Student: The target is an acyl carrier protein from Bacillaceae.

Target sequence: MSDEFILEKIRSIITSYTPLKPEDINLESHLTDELELDSADLLELVMTAEEQFNINIDDSIFEEVKTIQHIVNTIKESKIVN

Starting nanobody, numbered sequentially: QVQLVESGGGVVQPGRSLRLSCAASGFTFSVLLMGWYRQAPGKQRELVARIRVSDGRTNYADSVKGRFTISRDNSKNTMYLQMNSLKPEDTAVYYCAAFEPIAGLGFKSYWGQGTQVTVSS

This is the structural model for those sequences.
């Protein structure tokens, strides 16, 4: 999966439950300072992404994450669930 | 601050069932997510199932969908994993986990000691 494909999926998820627009969400966007997302927003994103990508997202996503690029990288590192 | 204790593991034949329990204690008020993870010898720990505390929304690993069910009772202090149609591939140490939001963004994780599940003929 490419970064652009994953980014488009992330945009779709975030915009479904926040007032953000797709153009607000870029790879370098900071989750708190720029996008104003909190931990509950992160949890929604992770659970929905696991379903849509059919993957197990690595536990590290729940402990430290700062930017959209970090989320994309974690999704790319995650394995398709058998 | 949060303590988790698993129970219910054991040795069973393929096709049988087990029910794991995870008792949570301490300052559990702010826990947003709980889950079951497993680790087989020589393998990385992997997700089995998660449950969002607020509404009970669940995620399952594909390998357990249709066979395992995660749940919590109404008291909010105990989580369960009902494991049906067990396979040798399910053999692992099973851990319960709880995730508490931290200041800023992200979660602090709490882990139990694990309970062994062995599926063999």
């Amino acid at each position: 999966m490419s970064d652009e494909f994953i980014l488009e999926k992330i945009r779709s998820i975030i915009t479904s439950y926040t007032p953000l627009k797709p153009e607000d969400i870029n790879l370098e966007s900071h989750l708190t300072d720029e996008l104003e997302l909190d931990s509950a927003d992160l949890l929604e994103l992770v659970m929905t992404a696991e379903e849509q990508f059919n993957i197990n997202i690595d536990d590290s996503i729940f402990e430290e994450v700062k930017t959209i690029q970090h989320i994309v990288n974690t999704i790319k590192e995650s394995k398709i669930v058998n | 601050q949060v303590q988790l204790v698993e129970s219910g593991g054991g040795v069973v034949q393929p096709g049988r069932s087990l029910r794991l329990s995870c008792a949570a204690s301490g300052f559990t008020f702010s826990v947003l997510l709980m889950g079951w993870y497993r680790q087989a010898p020589g393998k990385q720990r992997e997700l089995v199932a998660r449950i969002r505390v607020s509404d009970g929304r669940t995620n399952y690993a594909d390998s357990v969908k249709g066979r395992f069910t995660i749940s919590r009772d109404n008291s909010k202090n105990t989580m369960y994993l009902q494991m049906n149609s067990l396979k040798p591939e399910d053999t692992a140490v099973y851990y319960c986990a709880a995730f508490e939001p931290i200041a800023g963004l992200g979660f602090k994780s709490y882990w139990g000691q694990g309970t062994q599940v062995t599926v063999s003929s």

All structures and effects discussed here are computed predictions, not measurements, and real binding may differ.

The binder's Thr58, in CDR2, only grazes target Met47 and Glu51. Does binding survive Thr58Ser intact?

Tutor: Yes, it is predicted to stay intact. Serine still brushes target Met47, so the missing methyl group probably contributes little. The starting design remains our template, the best design so far.

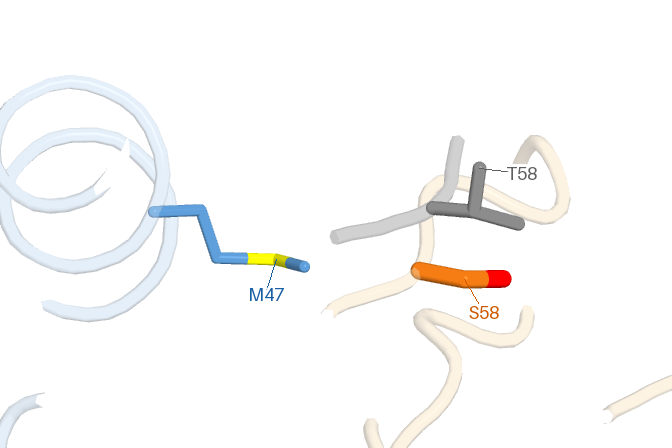
Thr58Ser beside target Met47, with the old side chain gray, the new one orange and target residues blue. In every panel, a dashed line is a polar contact in that particular model; the discussion ignores those that don't recur across predictions.

Student: Binder Phe99, in CDR3, rests against target Phe62. Will the target be bound less tightly after Phe99Met?

Tutor: Yes, less tightly, according to the prediction. Methionine still reaches target Phe62, but that residue loses its packing with binder Arg50 and its backbone hydrogen bond with binder Phe107. A flexible chain may support this cluster less well than a ring. The template stays.

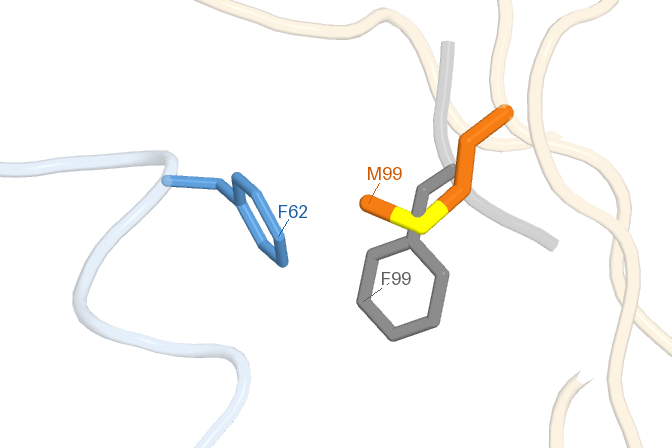
Phe99Met beside target Phe62.

Student: Does Phe99Trp, at that same contact with target Phe62, represent an improvement in binding?

Tutor: Yes, a predicted improvement. Tryptophan lies against both Phe62 and Asp59 of the target. Taken with the methionine result, this suggests that the site rewards a broad aromatic surface. This variant becomes the template.

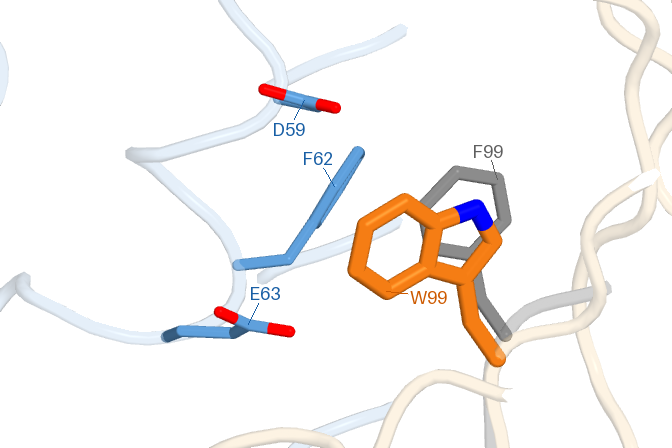
Phe99Trp with target Asp59, Phe62 and Glu63.

Student: Binder Leu32 in CDR1 touches target Ala40, while Leu105 in CDR3 meets target Leu31, Thr32, Asp38 and Leu42. In what direction, if any, would Leu32Gln + Leu105Val move binding?

Tutor: Upward, in the model, and both mutations join the template. Gln32 only skims the target. Val105 keeps most of leucine's packing and adds a backbone hydrogen bond to target Val65, while binder Gly104 gains one to target Ser39. The shorter side chain may let the loop settle closer, though either mutation could be responsible.

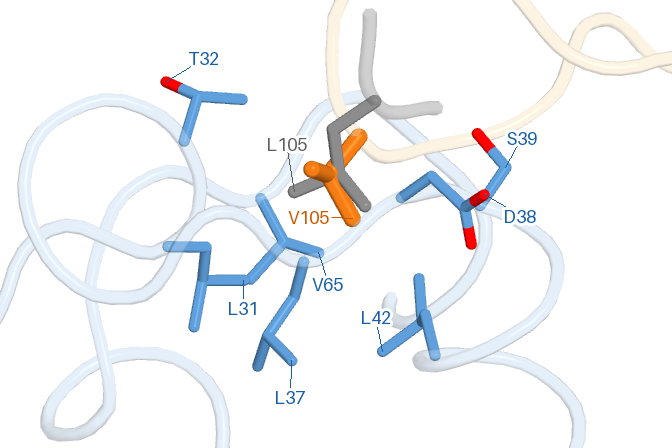
Leu105Val with target Leu31, Thr32, Leu37, Asp38, Ser39, Leu42 and Val65.

Student: In CDR3, the backbone of Gly106 hydrogen-bonds to target Ser39, and Ser109 has no lasting contact. How would you characterise Gly106Leu + Ser109Gly?

Tutor: Favourable: predicted binding improves, and both are carried forward. Leu106 lies along target Glu63, Glu64 and Val65, and the Gly109 backbone hydrogen-bonds to target Glu63. Leucine plausibly adds buried surface while glycine frees the backbone to approach, but this variant cannot separate the two.

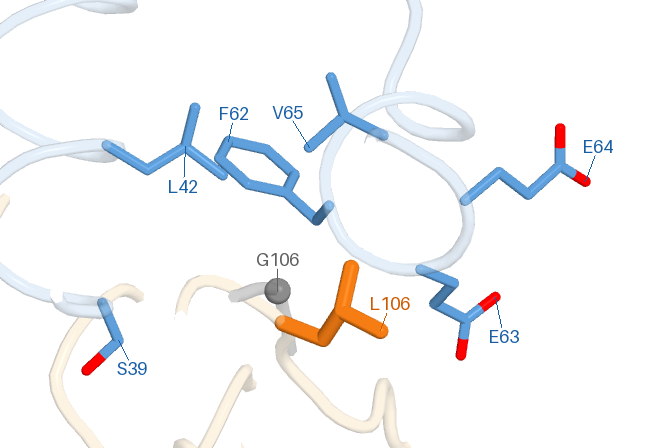
Gly106Leu with target Ser39, Leu42 and Phe62 through Val65.

Student: Binder Gln32 now hydrogen-bonds to target Ser39. Does binding survive Gln32Ala intact?

Tutor: No, it is expected to weaken. Alanine makes no stable contact, which suggests that glutamine's reach and polar amide are useful here. The template keeps Gln32.

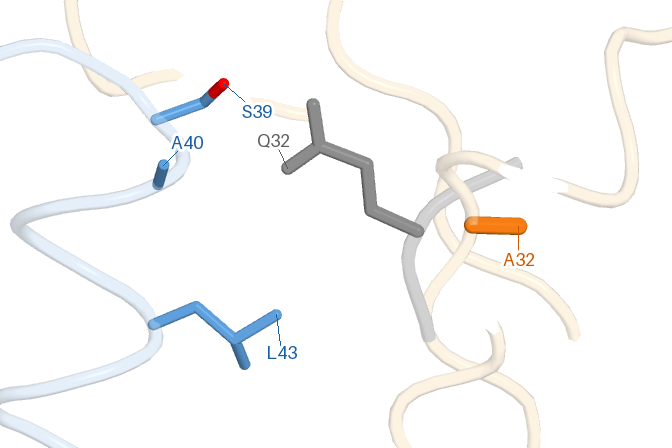
Gln32Ala with target Ser39, Ala40 and Leu43.

Student: Binder Val105 sits among target Leu31, Leu37, Asp38 and Leu42, its backbone bonded to target Thr32, and binder Leu106 covers target Glu63 through Val65. Will the target be bound less tightly after Val105Phe + Leu106Trp?

Tutor: Yes, far less tightly in the prediction, so the template stands. Both rings find packing partners, and Trp106 hydrogen-bonds to the backbone of target Val65, so the contacts do not readily explain the drop. Together they may be too bulky for this loop.

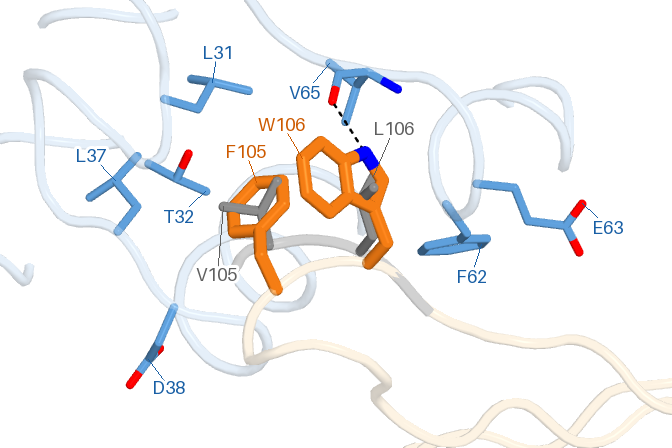
Val105Phe + Leu106Trp with target Leu31, Thr32, Leu37, Asp38, Phe62, Glu63 and Val65.

Student: Binder Gly109 bonds through its backbone to target Glu63. Is the Gly109Asn variant an improvement?

Tutor: No, a regression in modelled binding. Asparagine loses that hydrogen bond and hardly reaches target Glu63. Glycine probably allows a backbone approach that a side chain hinders, and it stays.

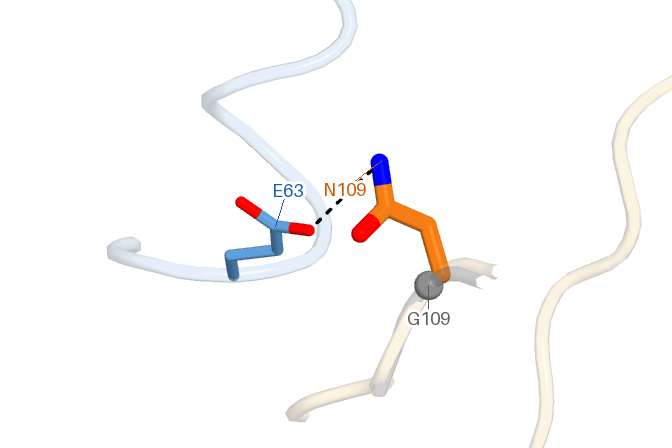
Gly109Asn beside target Glu63.

Student: Back at binder Thr58, with its faint contacts to target Met47 and Glu51, which way, if any, would Thr58Met move binding?

Tutor: Neither way; predicted binding stays about level. The longer side chain still only brushes those residues, as would suit a position at the rim. The template is unchanged.

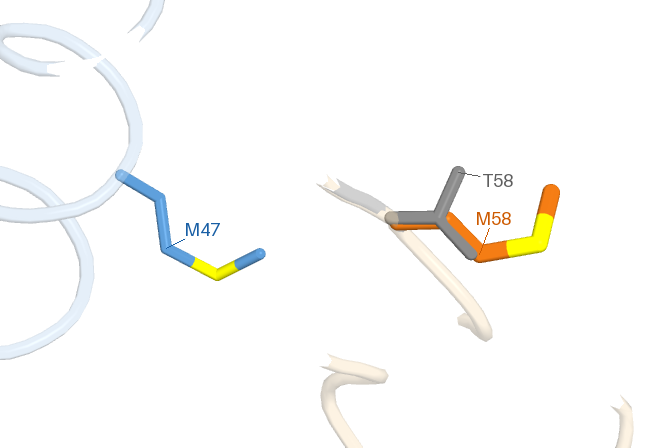
Thr58Met beside target Met47.

Student: Arg52 in CDR2 leans on target Leu43 and Met47 and forms a salt bridge with target Glu44. Characterise the effect of Arg52Phe.

Tutor: Very unfavourable: computed binding suffers greatly. Phenylalanine preserves the hydrophobic contacts but cannot form the salt bridge, and binder Arg57 and Asn59 each lose a hydrogen bond. This acidic patch seems to need charge as well as packing, so Arg52 remains.

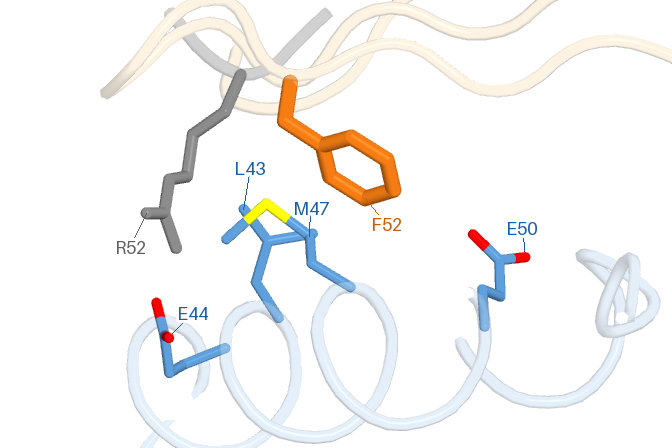
Arg52Phe with target Leu43, Glu44, Met47 and Glu50.

Student: Arg50 in CDR2 pairs with target Glu50, hydrogen-bonds to the backbone of target Ile57 and touches target Phe62. Pro101 in CDR3 grazes target Ser39. Does binding survive Arg50Phe + Pro101Tyr intact?

Tutor: No, it is predicted to weaken sharply, and neither mutation is kept. The binder cannot be placed reliably, so there are no new contacts to trust. Losing arginine's polar bonds is a plausible cause, although replacing proline could also disturb CDR3.

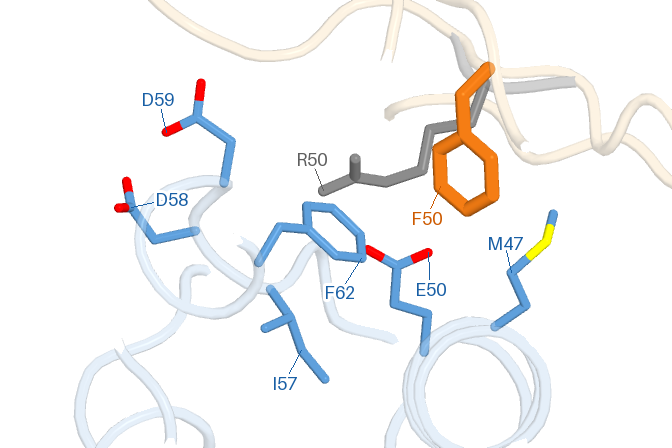
Arg50Phe, with the variant laid onto the template's pose, near target Met47, Glu50, Ile57, Asp59 and Phe62.

Student: Binder Leu106 spans target Glu63, Glu64 and Val65. Will the target be bound less tightly after Leu106Thr?

Tutor: No, about equally tightly, as modelled. Threonine packs only against target Glu63, while binder Arg50 regains a salt bridge with target Asp59, which may compensate. The template keeps leucine.

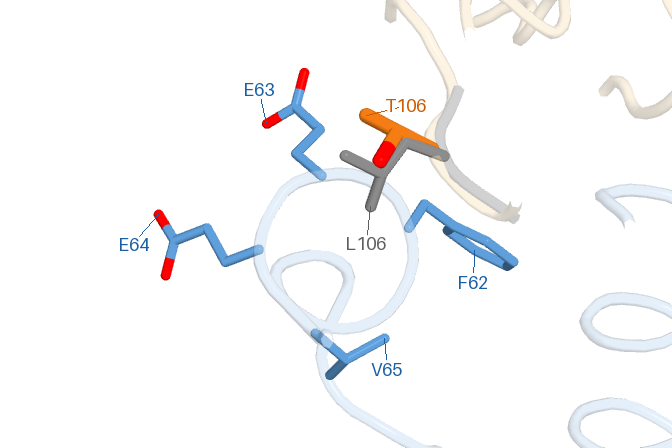
Leu106Thr with target Phe62 through Val65.

Student: Binder Thr58 skims target Met47 and Glu51, and Gly104 in CDR3 shares a backbone hydrogen bond with target Ser39. Does Thr58Phe + Gly104Tyr represent an improvement?

Tutor: No, a predicted regression, so the template holds. Phe58 remains peripheral. Tyr104 keeps the backbone bond and presses against target Thr32, which loses its hydrogen bond to binder Val105. Since binder position 58 tolerates serine and methionine, tyrosine is the likelier cause, though it is not tested alone.

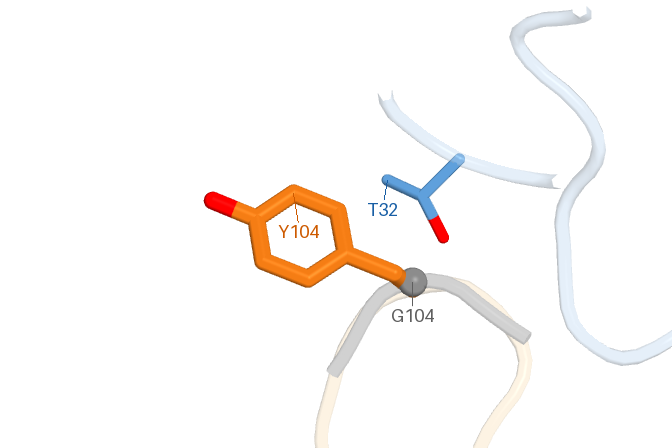
Gly104Tyr beside target Thr32.

Student: Binder Arg50 engages target Glu50, Ile57 and Phe62. In what direction, if any, would Arg50Phe alone move binding?

Tutor: Steeply downward in the prediction, again with no reliable placement. This mutation is therefore enough without Pro101Tyr, probably because a ring can supply neither the salt bridge nor the hydrogen bond. Arg50 stays.

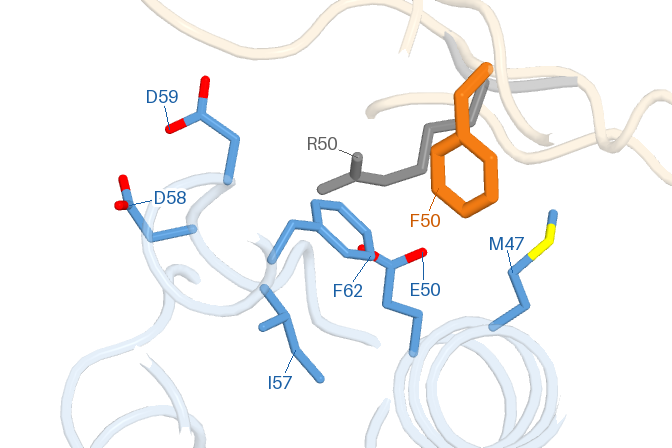
Arg50Phe laid onto the template's pose, near target Met47, Glu50, Ile57, Asp59 and Phe62.

Student: Characterise Leu106Gly, at the binder position covering target Glu63 through Val65.

Tutor: Unfavourable: expected binding suffers, so leucine is retained. Glycine recovers its backbone bond to target Ser39 but gives up the packing, and binder Gly104 and Val105 lose backbone bonds. As threonine is tolerated, a modest side chain seems sufficient to seat the loop.

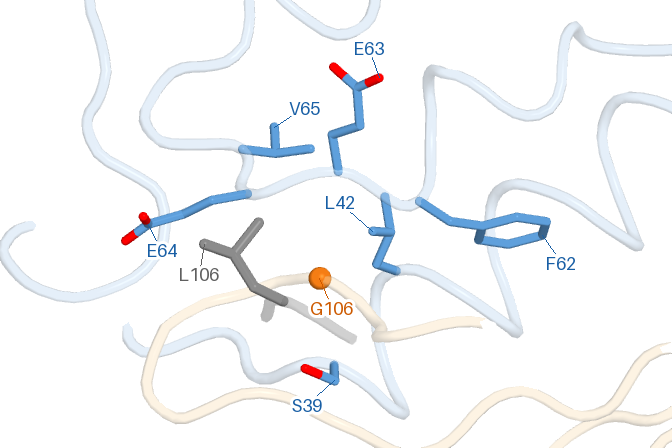
Leu106Gly with target Ser39, Leu42 and Phe62 through Val65.

Student: Arg57 in CDR2 forms salt bridges with target Glu44 and Glu51, hydrogen-bonds to target Thr48 and rests on target Met47. Binder Gly104 bonds to target Ser39. Does binding survive Arg57Tyr + Gly104Tyr intact?

Tutor: No, modelled binding weakens greatly, and both are dropped. Tyr57 retains only the contact with target Met47, while Tyr104 again meets target Thr32. The fall is larger than with Thr58Phe + Gly104Tyr, which points to the lost salt bridges without isolating them.

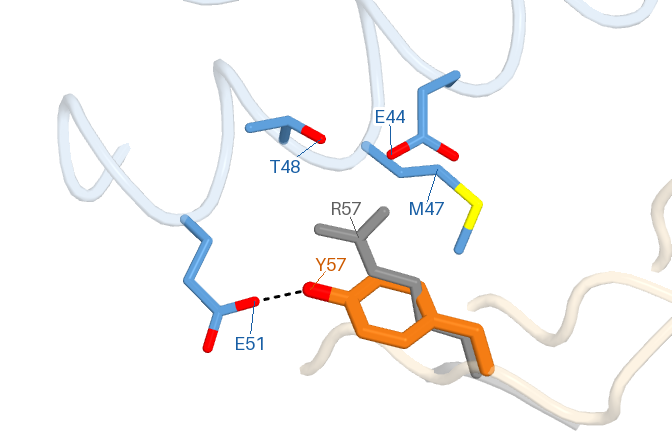
Arg57Tyr with target Glu44, Met47, Thr48 and Glu51.

Student: Leu33 in CDR1 contacts target Leu43 and Phe62, and binder Arg52 holds target Leu43, Glu44 and Met47. Will the target be bound less tightly after Leu33Tyr + Arg52Gly?

Tutor: Yes, far less tightly by prediction, leaving the template as it is. Tyr33 keeps the packing and adds a hydrogen bond to target Asp59, but Gly52 makes no steady contact, and binder Asp55 ends up near the like charge of target Glu44. Trading attraction for repulsion is a likely cause, though tyrosine may contribute.

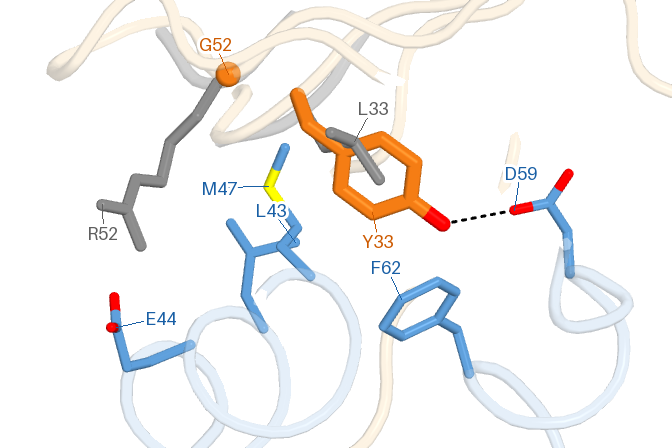
Leu33Tyr + Arg52Gly with target Leu43, Glu44, Met47, Asp59 and Phe62.

Student: Which design comes out best overall?

Tutor: The one carrying Leu32Gln + Phe99Trp + Leu105Val + Gly106Leu + Ser109Gly. It is predicted to bind far better than the start, with a confidently modelled interface.

Its sequence: QVQLVESGGGVVQPGRSLRLSCAASGFTFSVQLMGWYRQAPGKQRELVARIRVSDGRTNYADSVKGRFTISRDNSKNTMYLQMNSLKPEDTAVYYCAAWEPIAGVLFKGYWGQGTQVTVSS

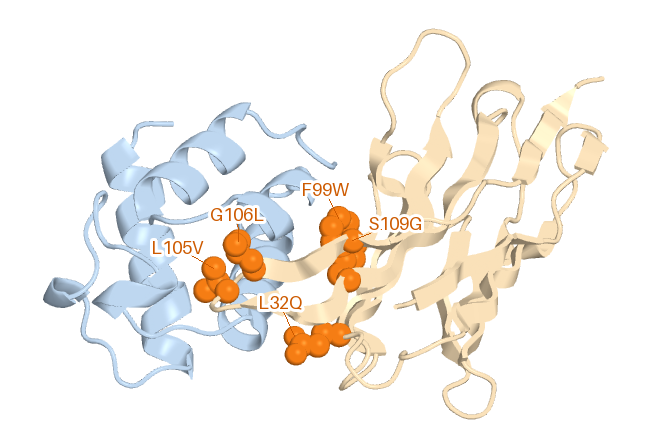
The final complex, with the target pale blue, the binder pale orange and the side chains that differ from the start as orange spheres.

Student: What does this target want from a binder?

Tutor: The predictions favour arginines at binder positions 50, 52 and 57, facing the target's acidic Glu44, Glu50 and Glu51. Around target Phe62 they favour a hydrophobic cluster of binder Leu33, Phe107 and a large aromatic at 99, where tryptophan fares best.

Elsewhere in CDR3, they favour a loop that can lie close and hydrogen-bond through its backbone, with glycine at 104 and 109, compact valine at 105, and leucine or threonine at 106. Glutamine at binder position 32 adds a polar link to target Ser39, while binder position 58 appears tolerant. They argue against removing the CDR2 arginines, trimming binder positions 32 and 106 to the smallest residues, or crowding binder positions 104 to 106 with aromatic rings.